# Editing a minibinder against a CoA-binding domain

The target is a CoA-binding domain-containing protein, possibly represented here by a single domain.

Target sequence: MIERVVRGMRTVAVVGASASPDRPSHQVARYLLDRGVDVVAVNPNLDELFGRPAYPTLLALPGPVDVVDVFRRPEAVPTIAEQAVALGAGALWLQFGVISEEGARIAAEGGLDVVVDRCLKVEHALLR

Starting binder, 73 residues: DEPPYLPKNSPEYKEIKKKLEELYKEAKEAFEKGSEKAKVYAERLKEYIRNHAAKISMNKEEERYFELIEKIQ

The site includes the target's D22–Q27 stretch, loops bearing F71–R73 and F96, and the C-terminal region from R118 to R128. The binder meets it with an N-terminal loop and helices 2 and 3. All structures are computed, and each edit's effect is inferred from a model's assessment of the interface rather than measured. Each mutant is compared with the parent sequence, the best design up to that point.

## The N-terminal loop and the helical face

The first mutant is Y5L/K55G. Binder Y5 packs on target P24 and Q27 and hydrogen-bonds to the latter, while K55, in helix 2, lies against target F96. The mutant is a far poorer predicted binder. L5 keeps only P24, G55 makes no lasting contact, and binder A54 leaves target C119. Lost packing and glycine's tendency to loosen a helix may both contribute.

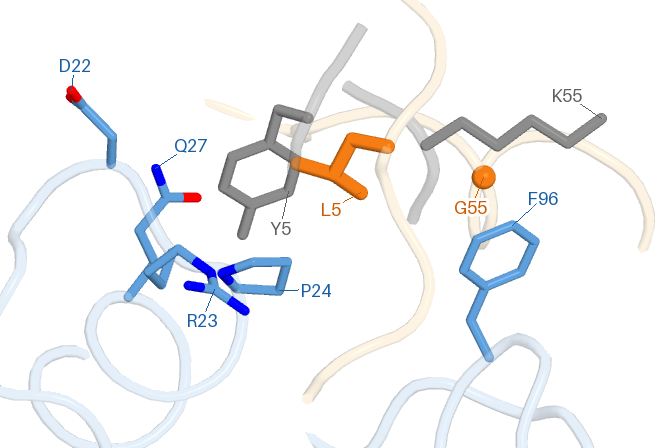
Y5L/K55G near target P24, Q27 and F96, with old side chains in gray, new ones in orange and target residues in blue. In every panel, a dashed line is a polar contact in that particular model; the description keeps to bonds found in a majority of the models.

A53G/E63K changes an alanine that grazes target V122 and a helix 3 glutamate that forms a salt bridge with target R128. By the model, binding becomes less likely. Neither new residue holds a contact. Putting lysine near arginine is a plausible cause, although the glycine could also matter.

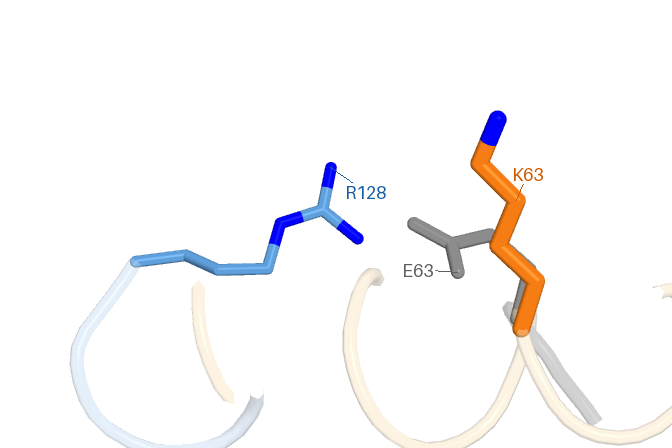
E63K with target R128.

In D1M/E2S/F66E, binder D1 starts out salt-bridged to target R72 and R73. E2 packs on target R23–S25 and F71, hydrogen-bonding to R23 and to both the backbone and side chain of S25. F66 rests on target A125, L126 and R128. Predicted binding is much poorer. The D1 salt bridges and S25 hydrogen bonds disappear, E66 touches only A125, and binder E63 and E70 lose R128, so both ends of the interface suffer.

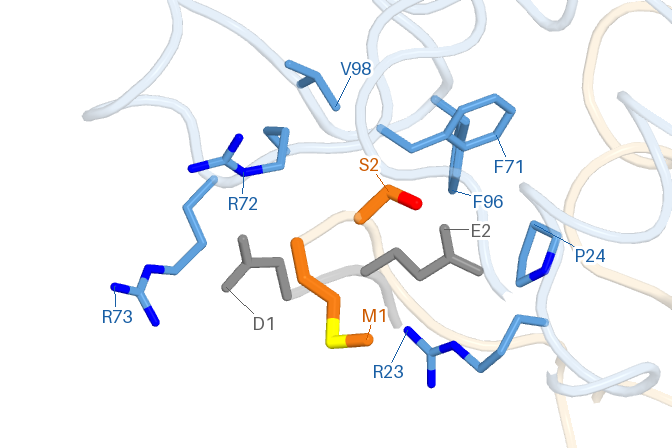
D1M and E2S near target R23, P24 and F71–R73.

E2Y/Y5T/F66I replaces the residues that contact target S25, Q27 and R128, respectively. This mutant is far less likely to bind, by the model. Y2 shifts toward target R72–P74, G97 and V98, T5 retains only P24, and I66 no longer reaches R128. The new tyrosine contacts apparently cannot offset the losses.

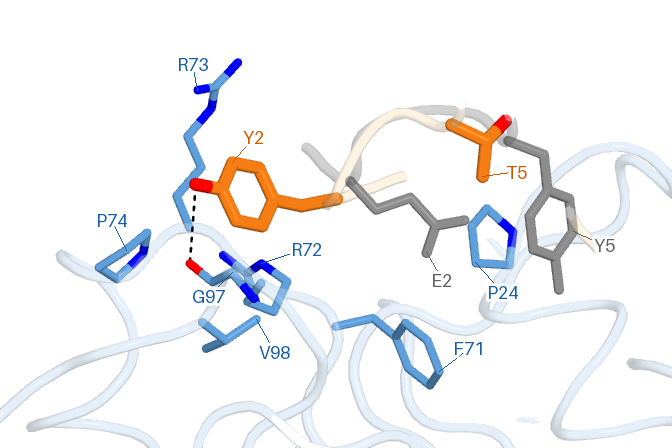
E2Y and Y5T near target P24, F71–P74, G97 and V98.

K55W alone exchanges the lysine lying on target F96 for a large aromatic residue. The result is a much poorer predicted binder. W55 still touches F96, but binder E2 loses its packing on target P24, S25 and F71, suggesting that the bulk displaces the N-terminal loop.

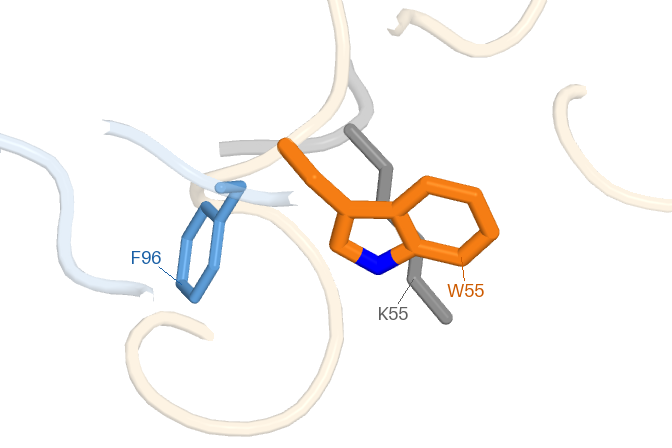
K55W with target F96.

F66Y/E70D alters two helix 3 residues that pack on target R128. Predicted binding is about the same, so the parent sequence stays. Both conservative replacements keep their contacts. Binder E62 gains a salt bridge to target K121 while D1 loses one to R73, perhaps an even trade.

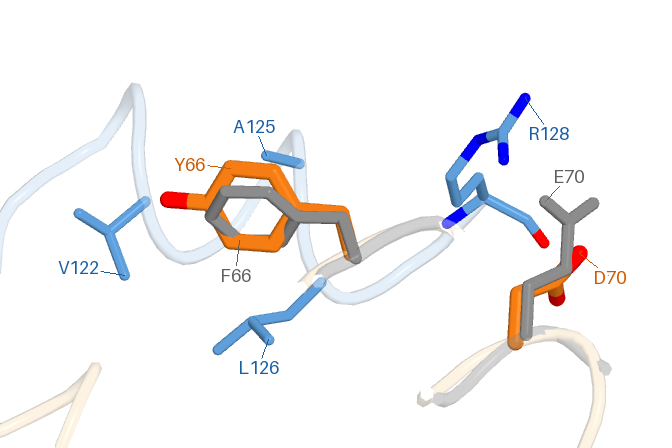
F66Y/E70D near target V122, A125, L126 and R128.

## The loops and helix 2

P3H replaces an N-terminal proline that only brushes target R23 and P24. The mutant is a better predicted binder and becomes the parent sequence. H3 packs on target F96 and G97 and hydrogen-bonds to the G97 backbone. A ring able to donate a hydrogen bond probably reaches a surface that proline leaves unused.

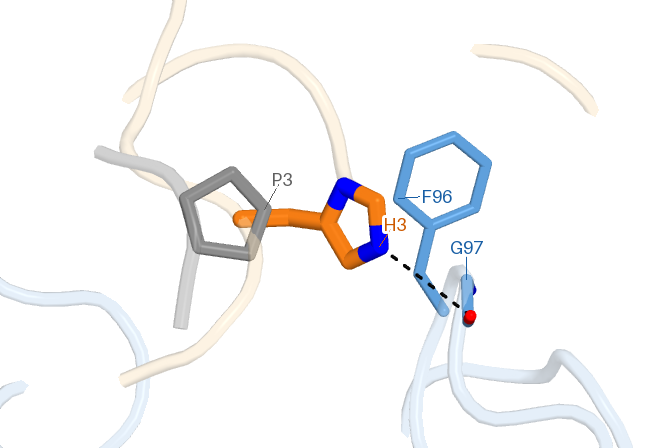
P3H with target F96 and G97.

N59D adds a negative charge at a binder loop position with no persistent target contact. The likelihood of binding hardly moves in the model, and the edit is not kept. D59 also finds no partner, which likely explains the tolerance.

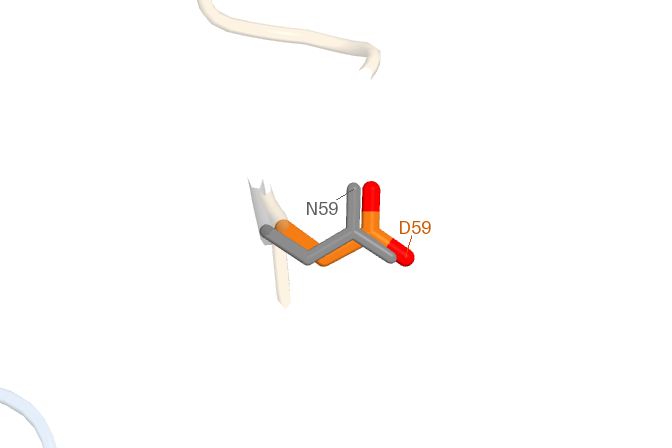
N59D, with no target residue near enough to draw.

I49L/S57N changes a helix 2 residue packed on target L126 and a loop serine hydrogen-bonded to target Q27. The model rates this mutant more likely to bind, and both edits join H3 in the parent sequence. L49 only skims target V122 and L126, while N57 packs on Q27. Binder Y5 loses its Q27 hydrogen bond and H3 its G97 packing, but P4 now lies on target R23 and Y5 forms a backbone-to-backbone hydrogen bond with target D22. A better-seated loop may explain the gain, which cannot be assigned to either edit.

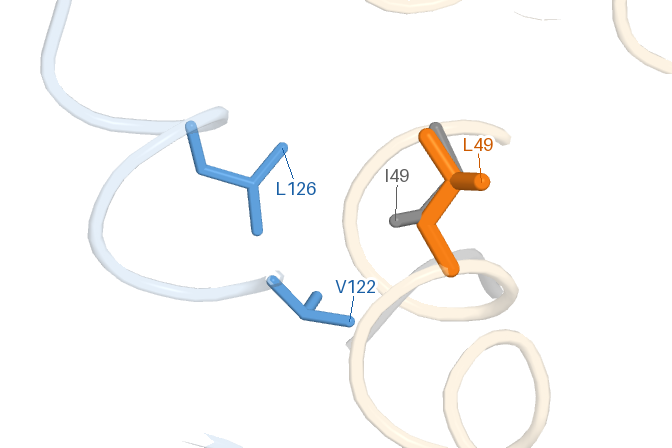
I49L near target V122 and L126.

R50Y removes a helix 2 arginine that packs on target E123 and L126 and forms a salt bridge with E123, despite lying near the positively charged target R118. Predicted binding is far poorer. The model cannot place the mutant reliably, so its contacts are unknown. The salt bridge probably matters more than any repulsion from R118.

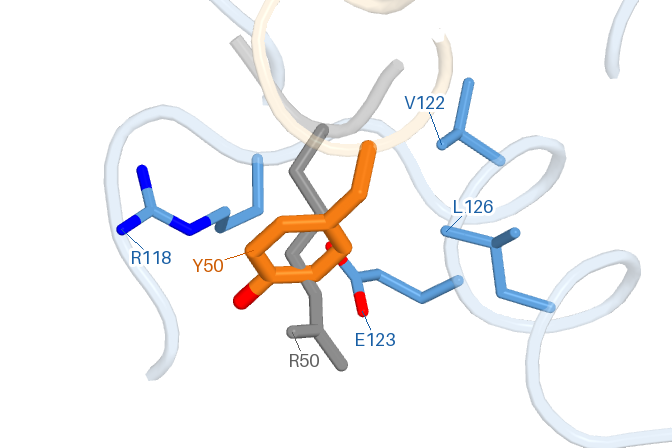
R50Y near target R118, V122, E123 and L126.

## Helix 3 and the contacts around target S25 and V122

N59D/F66Y combines the edit at the contact-free loop position with one at the ring covering target A125, L126 and R128. The mutant is a comparable predicted binder and is not retained. Y66 preserves the packing and the bridge from binder E62 to target K121 appears again, possibly offset by lost loop contacts with target D22 and R23.

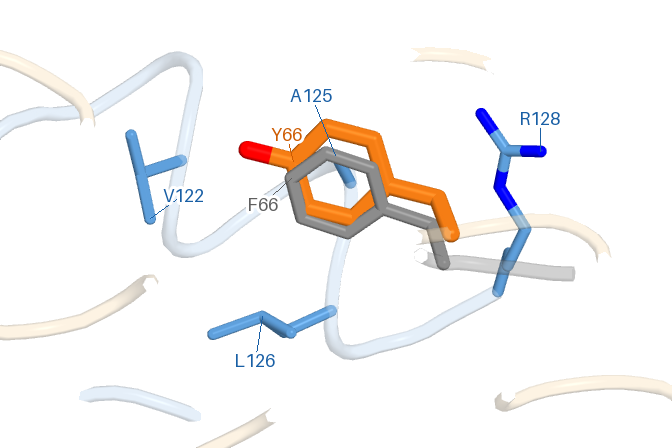
F66Y near target V122, A125, L126 and R128.

E2V/N51F replaces the glutamate bonded to target S25 and a helix 2 asparagine in slight contact with target F96 and R118. Binding is much less likely, by the model. V2 touches only target F71 and R72, and F51 merely grazes R118. Valine's side chain cannot hydrogen-bond, a likely cost that the added ring does not repay.

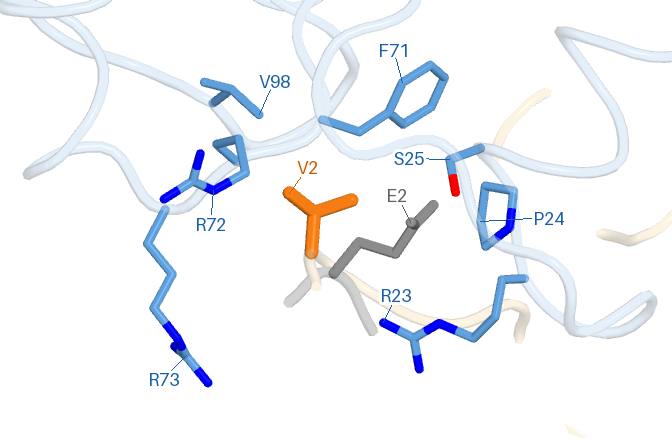
E2V near target R23–S25 and F71–R73.

E2R/A53I/A54L reverses the charge beside target S25 and enlarges two alanines, A53 near target V122 and A54 against target F96 and C119. It is a far poorer predicted binder. No reliable complex emerges, leaving charge repulsion and crowding as possible but unresolved causes.

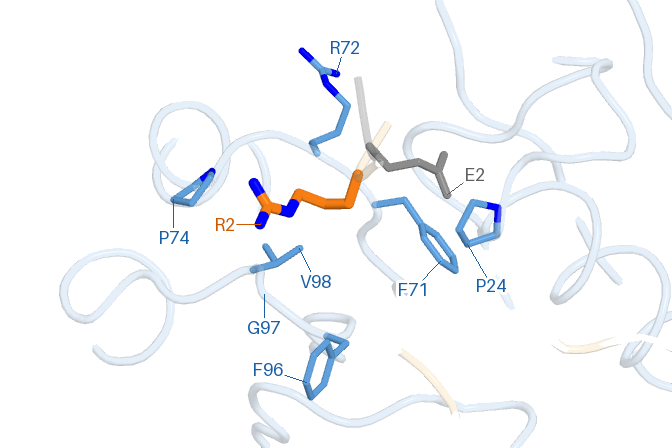
E2R near target P24, F71, R72 and F96.

A53Y on its own enlarges the residue that lightly touches target V122. Predicted binding falls sharply. Y53 does pack on V122, but binder P4, Y5 and N57 lose contacts with target R23, D22 and Q27, respectively. The ring may wedge the partners apart.

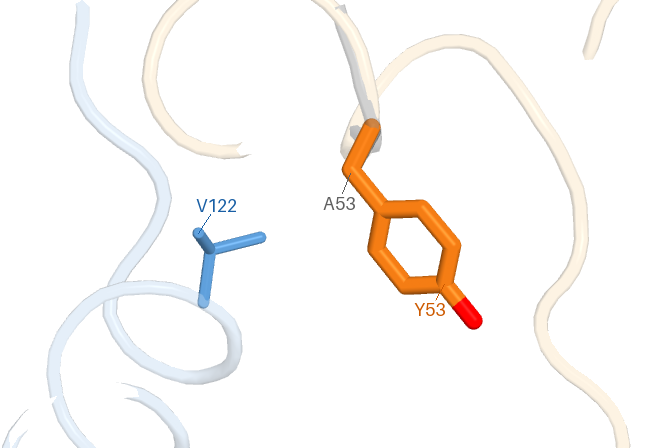
A53Y with target V122.

E2R/F66W changes the residues lying against target S25 and target A125, L126 and R128. The model makes this mutant far less likely to bind. R2 abandons S25 for target R72, R73 and V98, an awkward setting for another positive charge, and W66 loses R128. New helix 3 salt bridges apparently do not compensate.

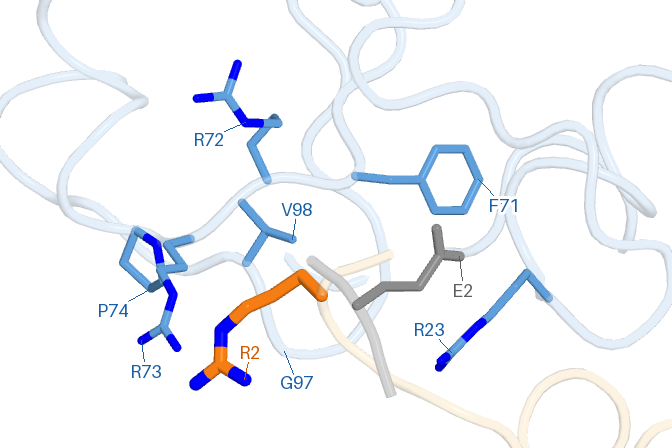
E2R near target R23, F71–P74 and V98.

Y5L/F66Y/E67D edits the tyrosine spanning target D22–P24 and Q27, the phenylalanine on target A125, L126 and R128, and a glutamate that scarcely reaches R128. The mutant is a better predicted binder, and all three edits are kept. L5 and Y66 preserve the old contacts, D67 forms a salt bridge with R128, and binder E62 pairs with target K121, although binder K55 leaves target F96.

F66Y has accompanied unchanged outcomes twice, so the D67 bridge is a plausible contributor, but it is not isolated. The contrast with Y5L/K55G suggests that G55 is the problem there, or that leucine suits only the reseated loop.

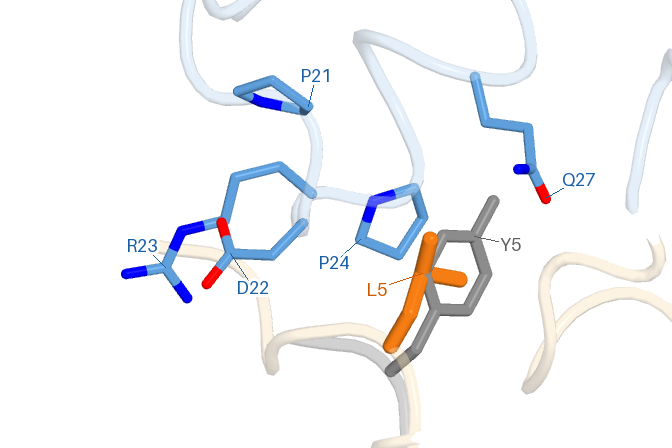
Y5L near target P21–P24 and Q27.

## What the interface favors

The best design carries P3H/Y5L/I49L/S57N/F66Y/E67D. It is a far better predicted binder than the start, with a confidently modelled interface.

Final binder: DEHPLLPKNSPEYKEIKKKLEELYKEAKEAFEKGSEKAKVYAERLKEYLRNHAAKINMNKEEERYYDLIEKIQ

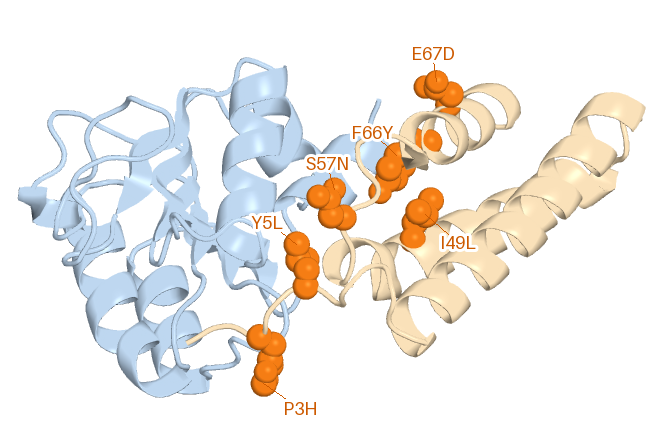
The final complex, with the target in pale blue, the binder in pale orange and side chains that differ from the start as orange spheres.

The predictions favor an acidic N-terminus, with binder D1 beside target R72 and E2 hydrogen-bonded to target S25. Every mutant replacing E2 is a far poorer predicted binder, though each carries other edits. Histidine is preferred to proline at binder position 3, although its contacts are not prominent in the final complex. At position 5, leucine or tyrosine can cover target D22–P24 and Q27, with binder N57 also meeting Q27.

In helix 2, the predictions favor R50 opposite target E123 and alanines at positions 53 and 54, with direct evidence against bulk at 53. In helix 3, they favor phenylalanine or tyrosine at 66 over target A125, L126 and R128, flanked by acids: E62 for target K121, and E63 and D67 for target R128. The changes to avoid are large aromatics at binder positions 50, 53 and 55 and, less certainly, helix glycines and positive charges facing the target's arginines at binder positions 2 and 63.